The target is the copper chaperone PCu(A)C from a Gammaproteobacteria bacterium, possibly just one domain of it. The site combines strands and loops, with exposed prolines and methionines alongside charged side chains. The binder is a 112-residue nanobody. All structures and binding effects described here come from computer predictions, not from experiments.

Target sequence: MKLLKYTVITLVFISDISLANLSLENSWVRAAPMNSTKMSAYGLLKNNTMSSFNLIRIEASGFKNTQIHQSQINKEIMSMKELKNFTIEANSEIELTPGGKHIMLQSPMKIFKIDDSVELLLFFESSYEEKVIRVNAPIKREAP

Starting nanobody: EVQLVESGGGLVQAGGSLRLSCVASGILLSGFYIAWYRQPPGNERDWVATIIGGLTDYADSVKGRFTVSRDNAKNTLYLQMNSLEPEDTATYYCWDEFYGIWGQGTLVTVSS

Residues are numbered sequentially along each chain, not by an antibody scheme. Each design adds swaps to the parent, meaning the best design so far, and is compared with it.

Q: Binder F98, in CDR3, rests against target S71, I73, M78 and G99, while I34 in CDR1 has no steady contact. Do I34L and F98N make this a weaker binder?

A: Not weaker; much stronger, in fact, by prediction, and this becomes the parent. Binder N98 makes a backbone hydrogen bond with target S71, while L34 still has no steady contact. Binder Y37 gains hydrogen bonds to target R30 and the R141 backbone, and binder W95 meets target P98. A smaller, polar residue may let CDR3 settle better, but neither swap can be credited alone.

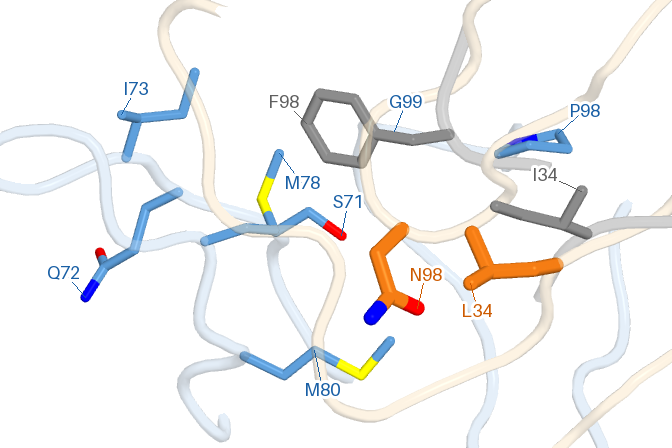
F98N and I34L, with old side chains in gray, new ones in orange, and target residues including S71, M78 and M80 in blue. Throughout, dashed lines are the polar contacts of just the one model drawn; the discussion ignores those that don't recur across predictions.

Q: Binder I27 in CDR1 only grazes target E76, as binder G100 in CDR3 does target P98 and G99. Is binding diminished with I27V and G100A?

A: No, predicted binding is about the same, and the parent stays. Binder V27 contacts target I73 and E76, and binder A100 meets target P98. Binder Y99 gains a hydrogen bond to the target's M78 backbone, while binder Y33 loses its bond to the target's A31 backbone. The gains and losses may cancel.

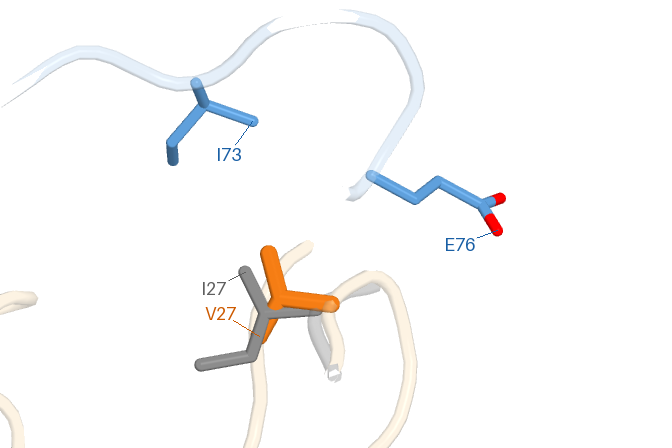
I27V beside target I73 and E76.

Q: Is G100L, replacing the binder glycine that brushes target P98 and G99, deleterious to binding?

A: Yes, it is predicted to be severely deleterious. The nanobody can no longer be placed with confidence. Leucine may be too bulky for this part of CDR3.

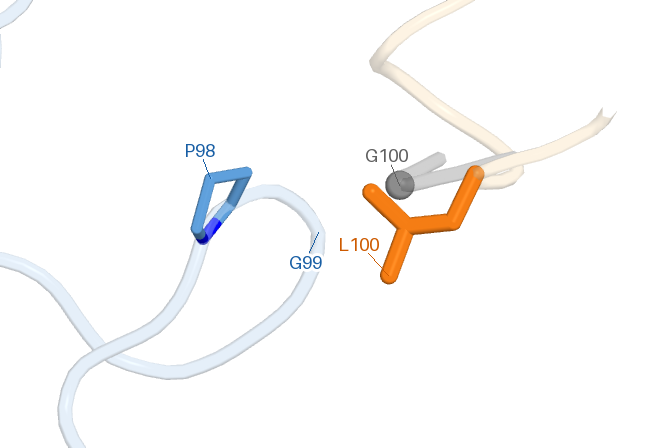
G100L beside target P98 and G99.

Q: Binder T56 in CDR2 makes only glancing contact with target P33. Does T56I make this a weaker binder?

A: Yes, a far weaker one in the prediction, with no reliable bound arrangement. Losing the hydroxyl might disturb CDR2, but so slight a contact does not explain the drop.

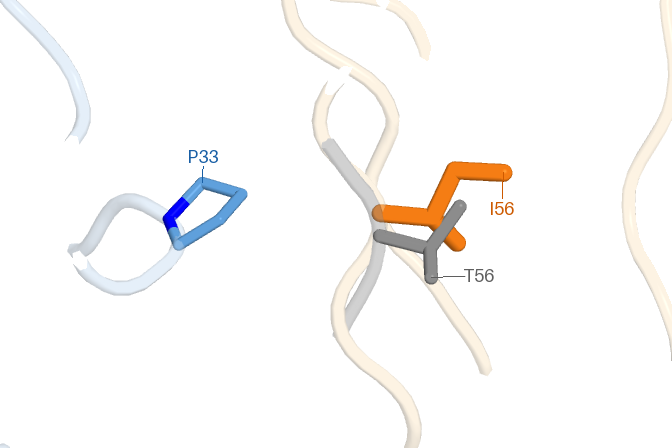
T56I near target P33.

Q: Binder Y33 in CDR1 lies against target R30 and hydrogen bonds to the target's A31 backbone. Is binding diminished in the Y33Q design?

A: Yes, predicted binding is greatly diminished, and the binder's placement becomes uncertain. Glutamine can form hydrogen bonds, but probably cannot reproduce the reach and flat face of tyrosine.

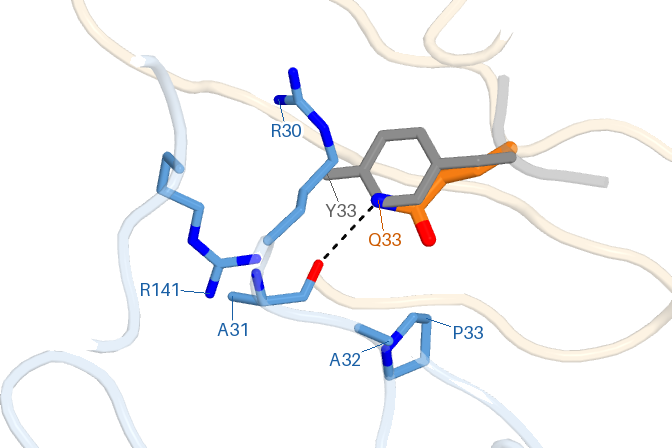
Y33Q with target R30, A31, A32, P33 and R141.

Q: Is Y33I, which puts a branched hydrophobic residue where the binder's tyrosine meets target R30 and A31, deleterious?

A: Yes, strongly so in the model, and no trustworthy complex emerges. Isoleucine has neither ring nor hydroxyl, which suggests that hydrophobicity alone is not enough here.

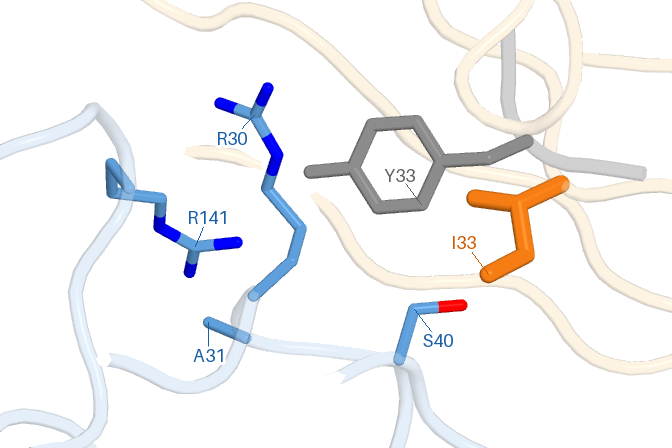
Y33I with target R30, A31, S40 and R141.

Q: Y33A trims that same binder side chain, next to target R30 and A31, to a methyl group. Is the result a weaker binder?

A: Yes, it is predicted to be far weaker, and its position on the target is unresolved. Alanine presumably gives up both the contact with the arginine and the hydrogen bond.

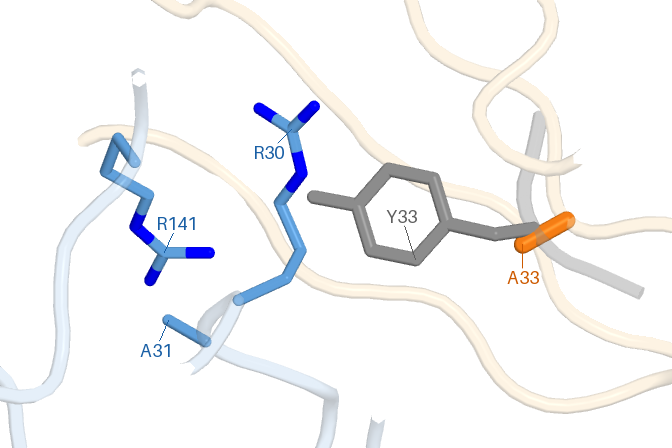
Y33A laid onto the parent's pose, with target R30, A31 and R141.

Q: Binder I52 in CDR2 sits against target P33. Is binding diminished in the I52S design?

A: No; predicted binding is enhanced, and I52S is carried forward. Serine still contacts target P33. Binder F32 gains target M104 and leaves target M80, which binder N98 now touches, while binder L28 loses its backbone hydrogen bond with target E76. The smaller residue may let the nanobody seat itself more comfortably around the proline.

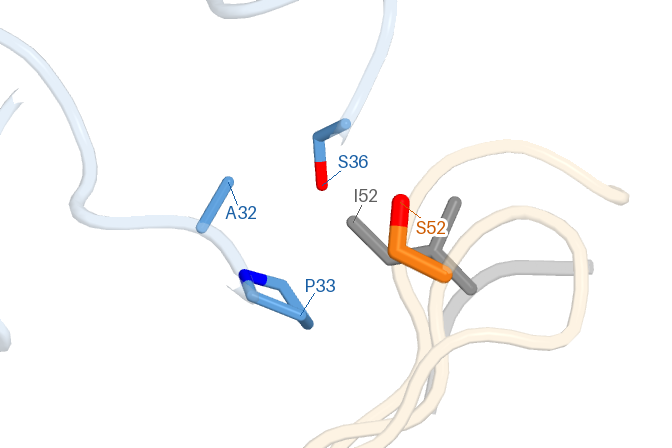
I52S with target A32, P33 and S36.

Q: Binder E97 in CDR3 forms a salt bridge with target R30, hydrogen bonds to target Y42, touches target P98 and pairs backbones with target G99. Is E97F deleterious?

A: Yes, the computed loss is large, and the model finds no dependable way to seat the binder. Phenylalanine cannot replace a carboxylate's salt bridge or hydrogen bond, which is the likely cause.

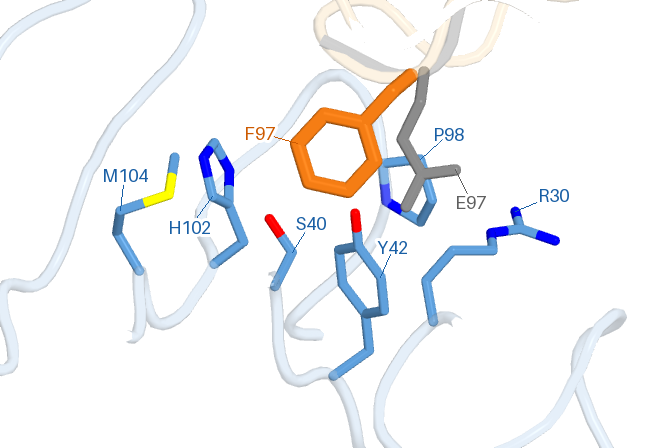
E97F laid onto the parent's pose, with target residues including R30, Y42 and P98.

Q: Binder L55 in CDR2 leans on target P33 and N35, while binder N98 has its backbone hydrogen bond with target S71 and touches target M80. Do L55G and N98F weaken binding?

A: Yes, predicted binding is far weaker, and the complex is too uncertain to read contacts from. Glycine removes a nonpolar side chain, and the returning phenylalanine may crowd CDR3. Either or both could be responsible.

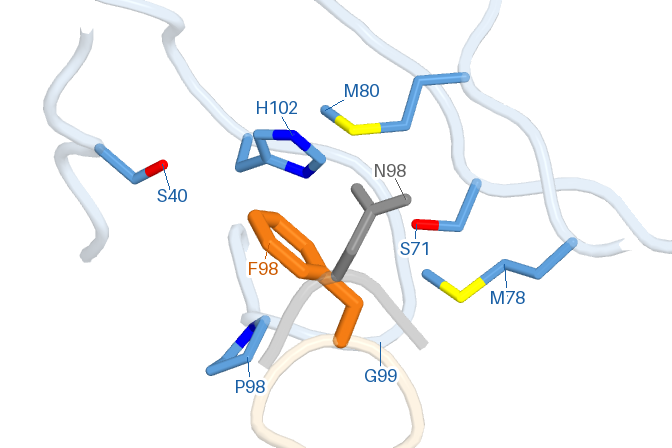
N98F with target residues including S71, M78 and M80.

Q: In CDR2, binder T56 skims target P33, while binder D57 rests on that proline and forms a salt bridge with target R141. Is binding diminished with T56S and D57G?

A: Yes, sharply diminished in the prediction. Both new residues hardly reach target P33, and the salt bridge is gone. That lost charge pair is a plausible cause, although D57G is not tested alone.

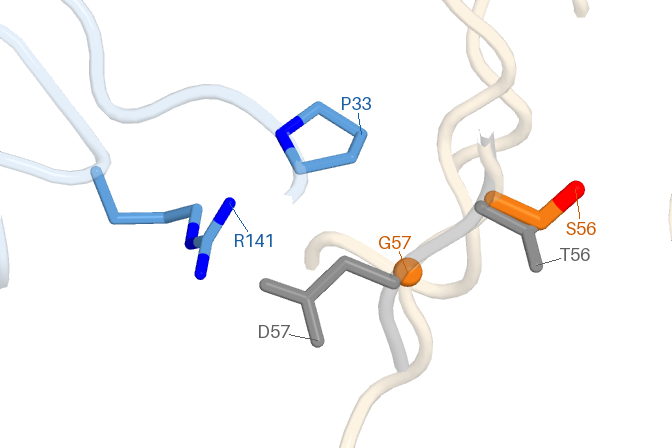
D57G and T56S with target P33 and R141.

Q: Binder G26 in CDR1 lightly brushes target E76 and I77, and binder T50 in CDR2 contacts target P33. Are G26L and T50I deleterious together?

A: Yes, they are predicted to be deleterious. Binder L26 only grazes target E76, and binder I50 still lies against target P33. The added hydrophobic bulk finds no new partner, but the contacts do not clearly explain the decline.

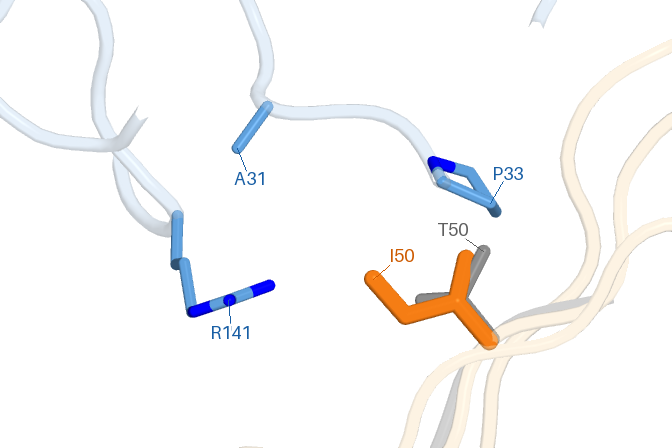
T50I with target A31, P33 and R141.

Q: Binder E97 engages target R30, Y42, P98 and G99, and its CDR3 neighbor Y99 lies on target M78. Do the conservative swaps E97D and Y99F make a weaker binder?

A: Yes, a weaker one in the model. Binder D97 keeps the salt bridge and hydrogen bonds but no longer nestles against target Y42 and P98, while binder F99 stays on target M78. Binder Y37 loses contact with target E142, and binder N98 loses its backbone hydrogen bond with target S71. Aspartate may be too short for a snug fit, though the tyrosine's missing hydroxyl is not ruled out.

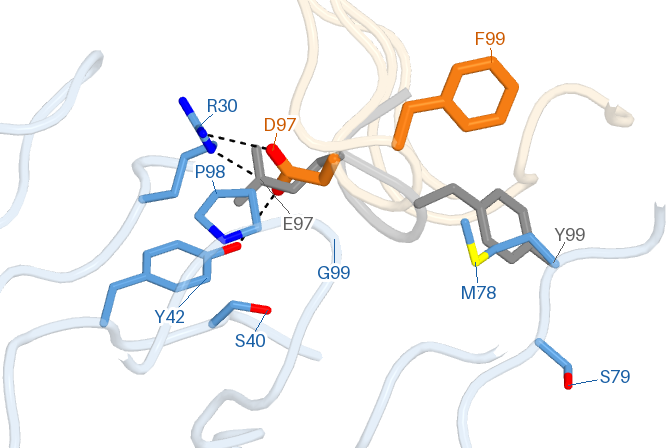
E97D and Y99F with target residues including R30, Y42, M78 and P98.

Q: Is binding diminished with Y99I, which replaces the binder's aromatic ring on target M78 with an aliphatic side chain?

A: No; it is predicted to be enhanced, and this design becomes the parent. Binder I99 keeps the contact with target M78. Binder L28 regains its backbone hydrogen bond with target E76, and binder F32 returns to target M80. Lost are binder Y37's contact with target E142 and binder N98's backbone bond with target S71. A compact hydrophobic residue suits methionine and may leave CDR1 room to move closer.

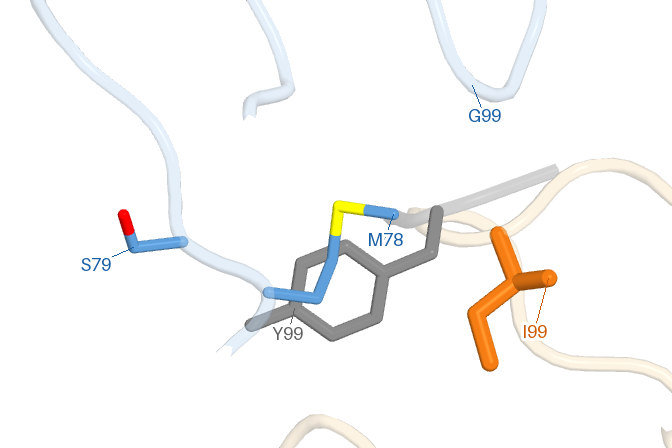
Y99I with target M78, S79 and G99.

Q: Binder Y33 contacts target R30 and the A31 backbone, while binder G100 just reaches target P98 and G99. Is the combination of Y33N and G100R deleterious?

A: Yes, heavily so by prediction, with no convincing placement of the binder. Losing the tyrosine and putting a large residue at binder position 100 each hurt in earlier designs, so both may contribute.

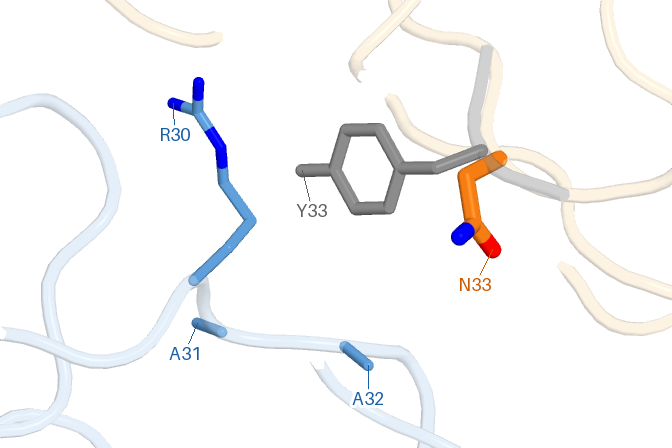
Y33N laid onto the parent's pose, with target R30, A31 and A32.

Q: Binder I27 now fits against target I73, E76, I77 and M78, while binder G100 still skims target P98 and G99. Do I27F and G100Q make this a weaker binder?

A: Yes, it is computed to be far weaker. Binder F27 only grazes target E76, and binder F32 loses target K38, S40 and M104. Binder Q100 meets target P98 and binder I99 reaches target I73, but these gains do not compensate. Either larger side chain may push CDR1 out of place.

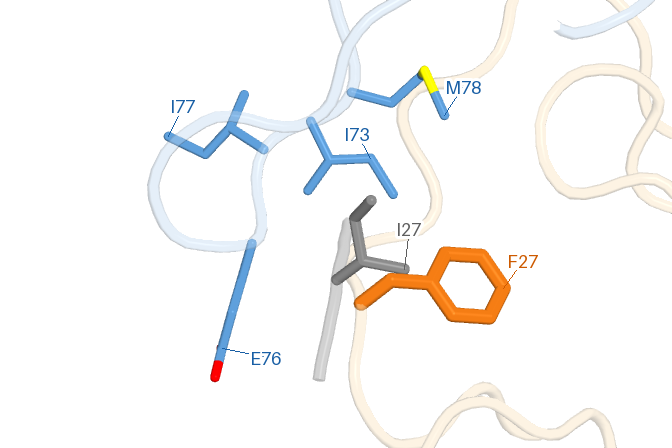
I27F with target I73, E76, I77 and M78.

The best design overall carries I34L, I52S, F98N and Y99I. It is predicted to bind far better than the starting nanobody, and its interface is modelled with confidence.

Final nanobody: EVQLVESGGGLVQAGGSLRLSCVASGILLSGFYLAWYRQPPGNERDWVATISGGLTDYADSVKGRFTVSRDNAKNTLYLQMNSLEPEDTATYYCWDENIGIWGQGTLVTVSS

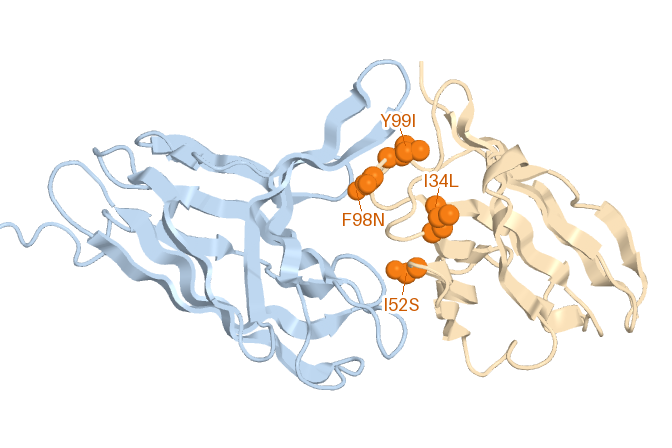
The whole final complex, with the target in pale blue, the binder in pale orange, and side chains that differ from the start as orange spheres.

The predictions favor a binder that surrounds target R30 with well-matched partners. Binder position 97 calls for glutamate, which pairs with that arginine and reaches target Y42 and P98. Binder position 33 calls for tyrosine, whose every tested replacement fares much worse. The binder's framework Y37 adds hydrogen bonds to target R30 and R141, while binder D57 and R45 form salt bridges with target R141 and E142, respectively.

Around target M78 and M80, the favored binder has isoleucines at 27 and 99, phenylalanine at 32, and asparagine at 98, introduced alongside L34, which hydrogen bonds to target S71. Around target P33, the predictions prefer a small serine at binder position 52, with binder T50, L55 and T56 retained.

They argue against large side chains at binder position 100, isoleucine at 56, and losing the acid at 97. Paired swaps also caution against phenylalanine at binder positions 27 or 98 and against removing the acid at 57. In these models, the target rewards compact side chains around an intact network of salt bridges and hydrogen bonds.